Interviewer: An isoleucine on one strand of the target lies under both helices of our 63-residue minibinder. The target is a DUF4265 domain-containing protein from Bacteroidota, possibly just one domain of it.

Target: MSDNLEKILVRYYSDVLEEIVVETLWAEIINSDDGLYKIDNIPFYGPGFSSGDIVFAEYDEDEERITYRKVVEHSGNSTIQIIVLDENIDVMELRKEFESLGCESEGMGNKYFVMEVPFNISYSIIFKKLSELSDNEKIGFAEPNISQKHSSEK

Starting binder: MTKAEKLEVVYDEFAEEVREAAEAGTLYYDRNGEIEDLDEVPQDDPDEIIHKFLKVVLRIYNN

Folding the sequences together gives this model.
Amino acid sequence: MSDNLEKILVRYYSDVLEEIVVETLWAEIINSDDGLYKIDNIPFYGPGFSSGDIVFAEYDEDEERITYRKVVEHSGNSTIQIIVLDENIDVMELRKEFESLGCESEGMGNKYFVMEVPFNISYSIIFKKLSELSDNEKIGFAEPNISQKHSSEK
Amino acid sequence: MTKAEKLEVVYDEFAEEVREAAEAGTLYYDRNGEIEDLDEVPQDDPDEIIHKFLKVVLRIYNN
């Protein structure tokens, strides 16, 4: 059942780029007749939702793809974007450190990854580690989508 | 180097890596360090990938 996947096109306005951007994500089909899909990727460019969220999506004639419309149910997971700035940091070792704390990640290249903070773990410990690394100029990070639970734990 | 200068270096290196990997047919996306069997090659052209990464760089820069 969890192998029943669909690609979802996400088109959104980026305030930072001042333009429309597109991202494609894999999602588990929950109920295709009702247009319900559970996001199965960690969003790479930050459309404002997280892996595990249930979204409404439908076929869009202009896009010729099943296209995201809105979040239906928040998972409570959060998404962090991380760029490694220190040449002495091995990105895969850093990702394993966060994985040992419960945070899975997805990446491209040697310097950039996105990380899921699951609902059931405390963000205070993760945020402390992120902040320490950032204060020491080892990384830069952003919080494109932080759940209400994790926001309260900062 | 300043944080802004470090981010510019990372952006340039990312762009070069993506273009080189796309030309070599080795552009991939990993999950926890492992390449997935599900359509691992990004569908976007390399210039679009690099442009979208600029969004991330600018978001971090503006923090």

Designer: That isoleucine is the target's I83. All structures and binding outcomes here are computed, not measured, and may be mistaken.

Interviewer: Each mutant is compared with the best so far, the working design. What do the binder replacements L7M and R31Y do?

Designer: L7 rests on target I83 and L85, and R31 forms a salt bridge with target E106. Predicted affinity falls. M7 keeps only L85, while Y31 moves to target W26 and N41. Losing either the I83 contact or the charge pair could be responsible.

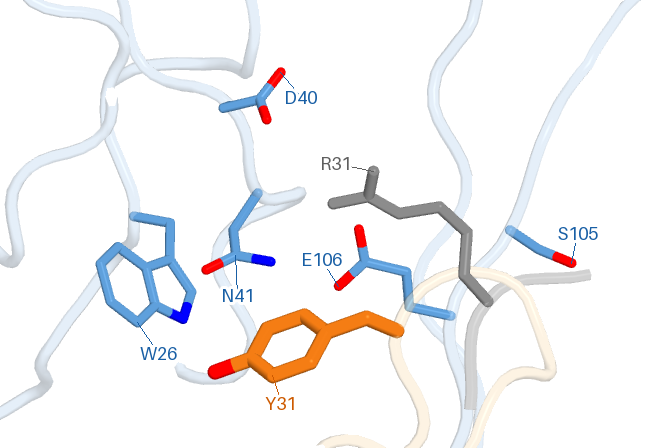
R31Y near target W26, N41 and E106, with the old side chain gray, the new one orange and target residues blue. In every panel, a dashed line is a polar contact in that particular model; the text follows the consensus of the predictions, so the two can differ.

Interviewer: And L7F with I60L?

Designer: Both positions touch target I83, and I60 also meets target G140, F141 and A142. The predicted loss is large, with no reliable placement of the binder. Both replacements remain hydrophobic, so shape may matter.

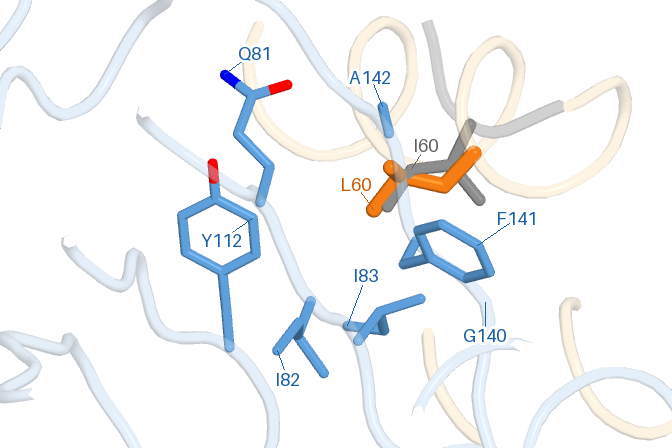
I60L beside target I83, G140, F141 and A142.

Interviewer: What about I60H alone?

Designer: It alters the same contact with the target's I83 patch, and predicted affinity falls sharply. No dependable complex emerges. A polar ring probably suits this surface less than isoleucine does.

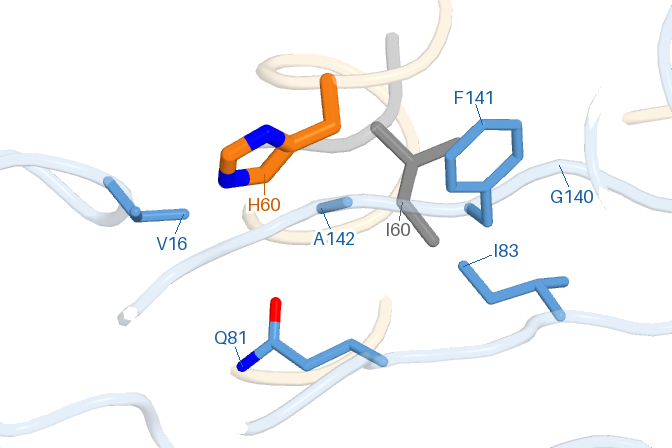
I60H beside target Q81, I83 and A142.

Interviewer: K6G and V41S?

Designer: K6, in the first helix, touches target L85 and pairs with target E137, while the loop residue V41 has no stable contact. This is a predicted gain, and both replacements enter the working design. G6 only grazes L85, but binder K3 now lies against it. That rearrangement may help, though neither replacement can be credited separately.

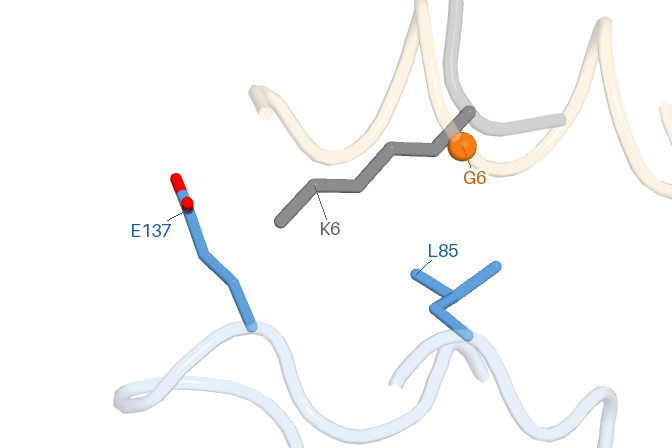
K6G near target L85 and E137.

Interviewer: What happens with G6I and R31A?

Designer: G6 skims target L85. In the working design, R31 contacts target N41, F44 and the I42 backbone, besides pairing with E106. The mutant is much less likely to bind, by the model. I6 takes over L85 from binder K3, and A31 hardly reaches the target. The missing arginine contacts are a plausible cause.

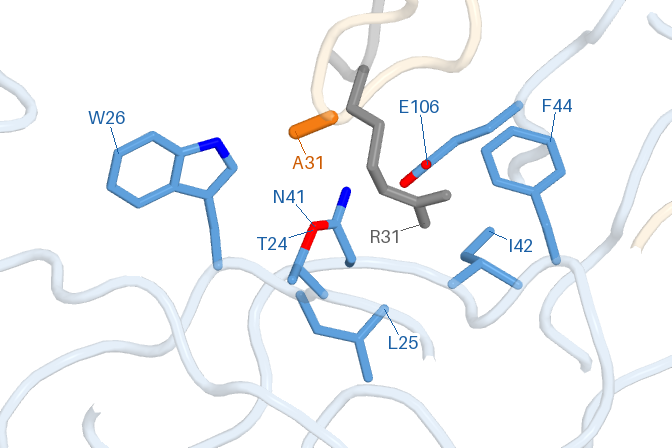
R31A among target N41, I42, F44 and E106.

Interviewer: And N63Q, at the binder's end?

Designer: N63 hydrogen-bonds to the backbone of target F141. Predicted affinity holds about level, so N63 stays. The longer glutamine loses that bond, but new contacts, including one from binder K3 to target S134, may compensate.

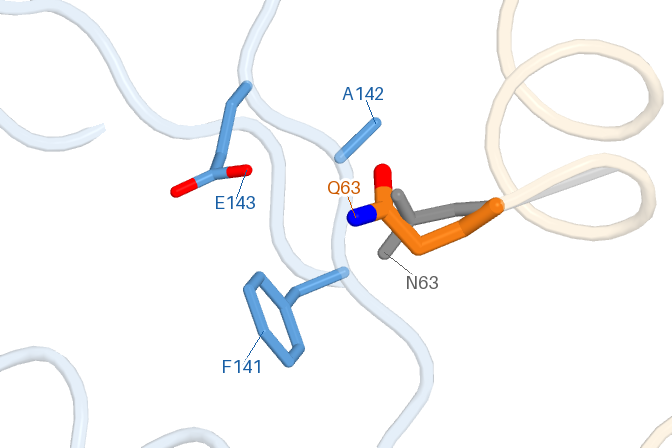
N63Q beside target F141, A142 and E143.

Interviewer: How does R31Y fare alongside T2Y?

Designer: T2 brushes target E137, and R31 holds its salt bridge to target E106. There is a large predicted loss. Y2 leans on E137, and Y31 retains only target N41. The lost charge pair is again a suspect.

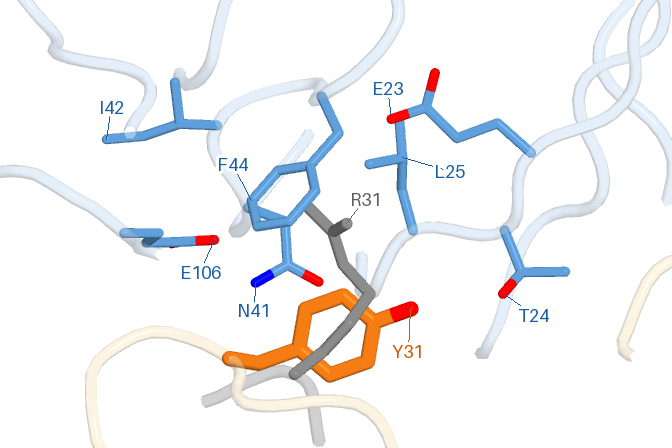
R31Y among target N41, F44 and E106.

Interviewer: F14V with F53Y?

Designer: F14 covers target M108, and F53 sits against target I83 and Y112. Predicted affinity falls steeply. The binder shifts: V14 leaves M108, Y53 trades I83 for M108, and binder L7 loses its packing. The smaller side chain or the added hydroxyl could be upsetting this hydrophobic cluster.

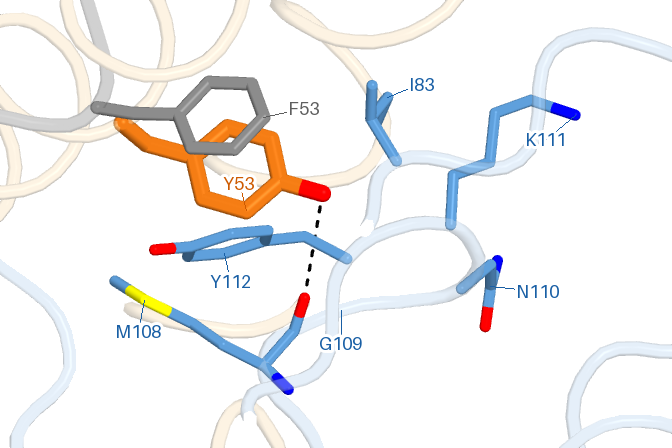
F53Y near target I83, M108 and Y112.

Interviewer: What about L7W and E17L?

Designer: L7 contacts target I83 and L85, and E17 hydrogen-bonds to target N110. By the model, binding is far less likely, and the binder's position is uncertain. Tryptophan may be too bulky, and leucine's side chain cannot hydrogen-bond.

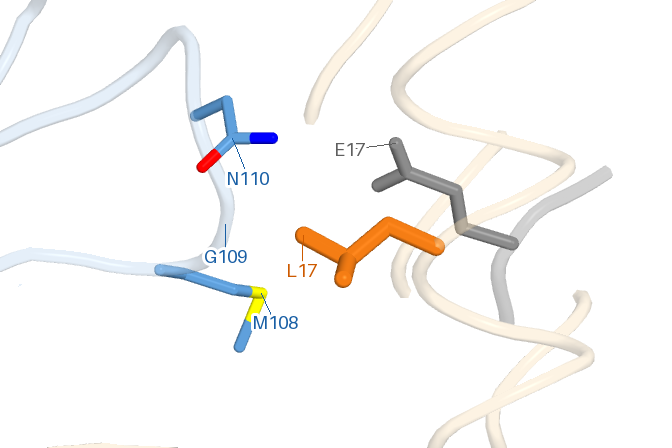
E17L near target M108, G109 and N110.

Interviewer: R31E and Q43F?

Designer: R31 pairs with target E106, and the loop residue Q43 touches target V22. The predicted loss is severe, leaving no trustworthy contacts to inspect. Glutamate would plausibly repel E106, although Q43F may contribute.

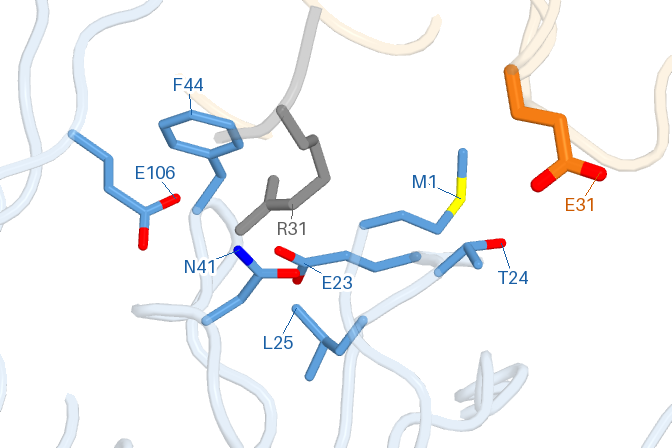
R31E laid onto the working design's pose, near target N41, F44 and E106.

Interviewer: And T2R with V57F?

Designer: T2 only just reaches target E137, as V57 does target I83. Predicted affinity falls a long way, with no settled arrangement. Those faint contacts don't explain it, though phenylalanine might crowd its neighbours.

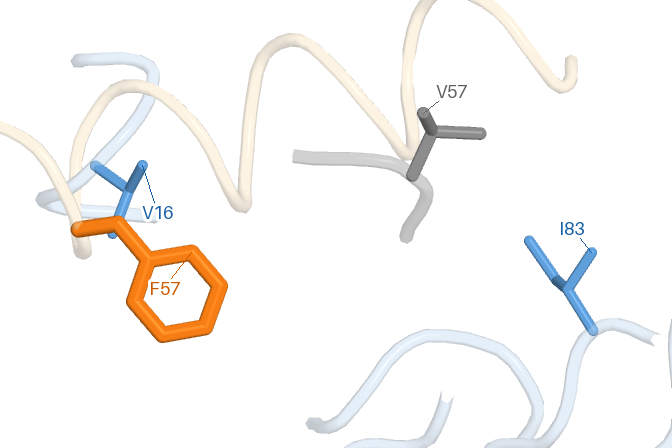
V57F laid onto the working design's pose, near target V16 and I83.

Interviewer: What do E17D and E40D do?

Designer: E17 bonds to target N110, and E40 has no lasting partner. Predicted affinity is essentially unchanged, and neither replacement is kept. D17 still bonds to N110, suggesting a shorter acid can serve, and D40 adds a backbone hydrogen bond to target R65.

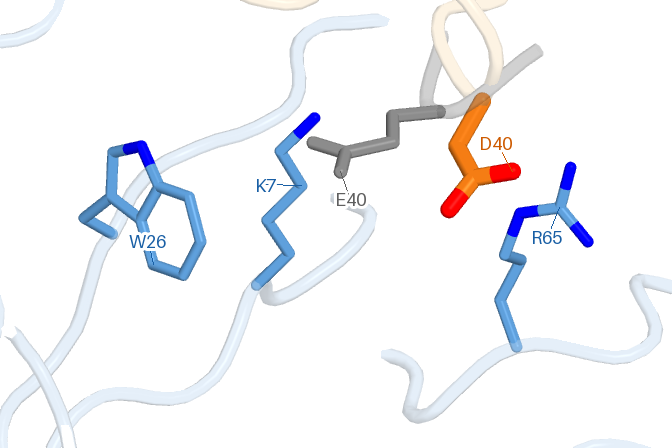
E40D near target K7, W26 and R65.

Interviewer: F14N by itself?

Designer: F14 lies over target M108. The mutant is far less likely to bind, by the model, and cannot be placed with confidence. This single replacement suggests that the methionine needs a substantial nonpolar partner.

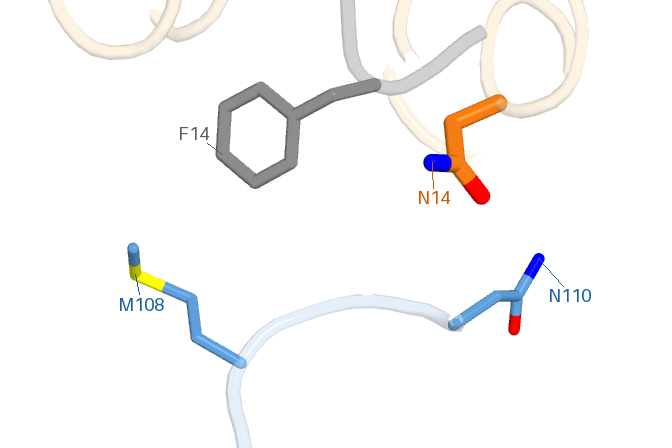
F14N laid onto the working design's pose, near target M108 and N110.

Interviewer: And K55G, in the second helix?

Designer: K55 hydrogen-bonds to target Y12 and lies along target S14 and L17. Predicted affinity rises, so G55 joins the working design. It scarcely meets target V16 and L17, while binder D30 gains packing against target G107, and binder Q43 against target T24. The local contacts don't explain the gain; perhaps removing the lysine lets the binder settle differently.

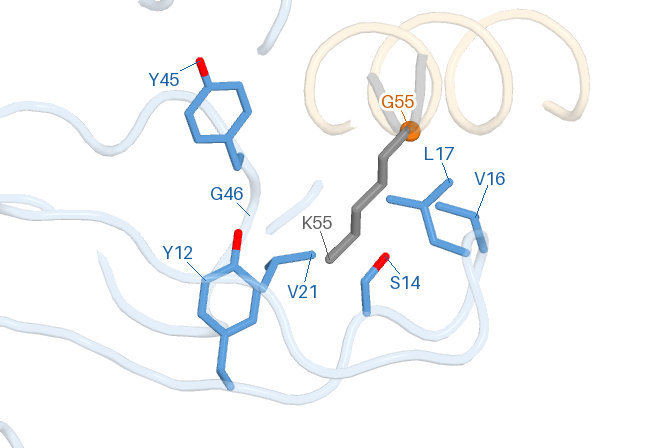
K55G among target Y12, S14, V16 and L17.

Interviewer: K52I with R59F?

Designer: K52 touches target V21 and Y45 and bonds to the V22 backbone. R59 bonds to target Q81 and rests on A142 and P144. A large predicted loss follows, without a reliable structure. Phenylalanine cannot make the Q81 bond, and beta-branched isoleucine may fit this helix poorly.

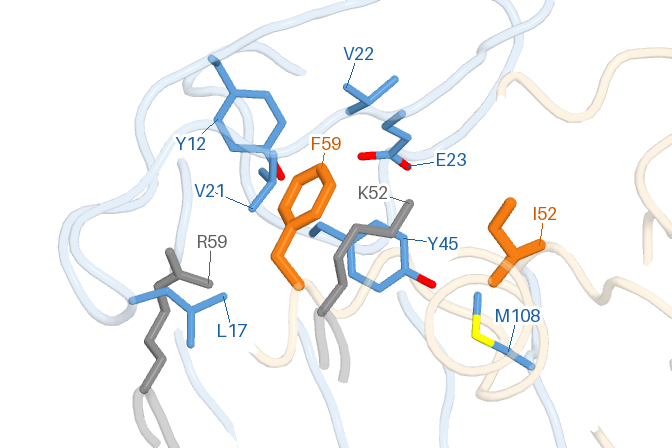
R59F and K52I laid onto the working design's pose, with target V21, V22 and Y45.

Interviewer: D37P with K52L?

Designer: D37 has no consistent contact, and K52 has those same target partners, V21, V22 and Y45. This mutant is more likely to bind, by the model, and becomes the working design. L52 loses the hydrogen bond but keeps V21 and Y45, which plausibly suit a nonpolar side chain. P37 makes no steady contact, yet the binder's first strand exchanges some packing for hydrogen bonds to target D40, N41 and G107. Either replacement could be responsible.

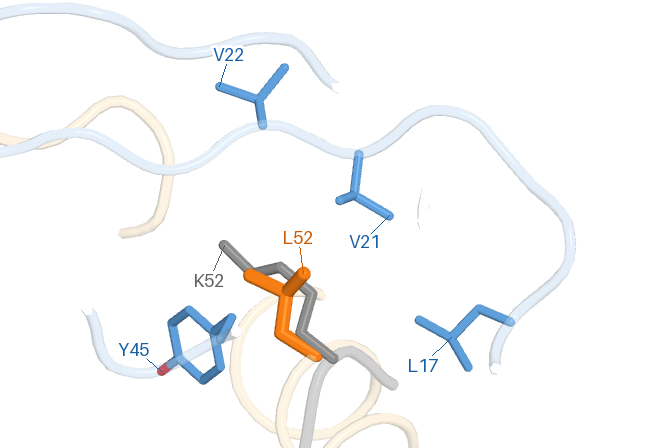
K52L beside target V21, V22 and Y45.

Interviewer: What about E17Y and S41P?

Designer: E17 now bonds to both the side chain and backbone of target N110, and S41 to target T24. Predicted affinity falls heavily. The binder shifts, Y17 lies against target G109, and P41 loses T24. The broken hydrogen bonds at either site may account for it.

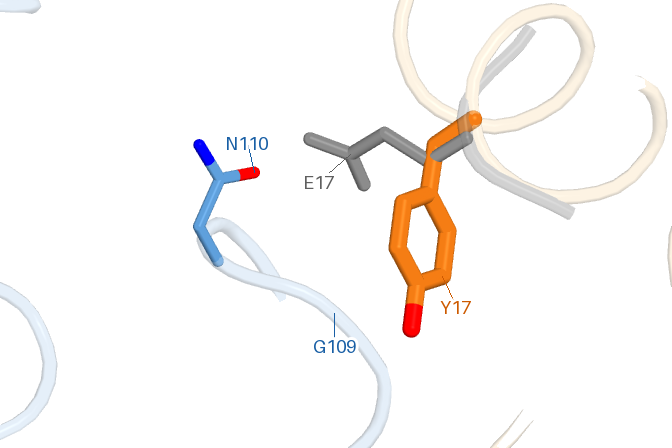
E17Y beside target G109 and N110.

Interviewer: Which design ranks highest overall?

Designer: The one carrying K6G, D37P, V41S, K52L and K55G. It shows a large predicted gain over the start, with a confidently modelled interface.

Its sequence: MTKAEGLEVVYDEFAEEVREAAEAGTLYYDRNGEIEPLDESPQDDPDEIIHLFLGVVLRIYNN

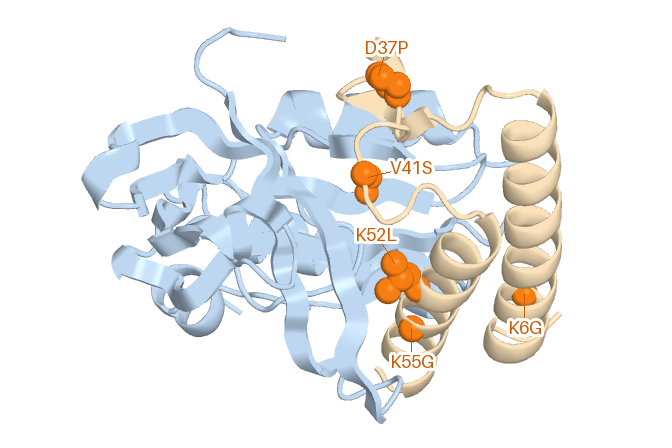
The final complex, with the target pale blue, the binder pale orange and side chains that differ from the start as orange spheres.

Interviewer: So what does this target want from a binder?

Designer: The predictions favor closely fitted hydrophobic side chains: binder L7, V10, F53 and I60 around target I83, F14 on target M108, and L52 and V56 against target Y45. Single replacements support phenylalanine at 14 and isoleucine at 60 most directly.

Around that core, they favor arginine at binder position 31 facing target D40 and E106, an acid at 17 for target N110, and arginine at 59 for target Q81, though this evidence comes from paired replacements. Binder D30 and N32 also make backbone bonds to target G107 and S105, and glycine is preferred to lysine at binder position 55.

They argue against polar residues at binder positions 14 and 60 and, less certainly, against aromatic rings at 7 or 57 and removing the positive charge at 31.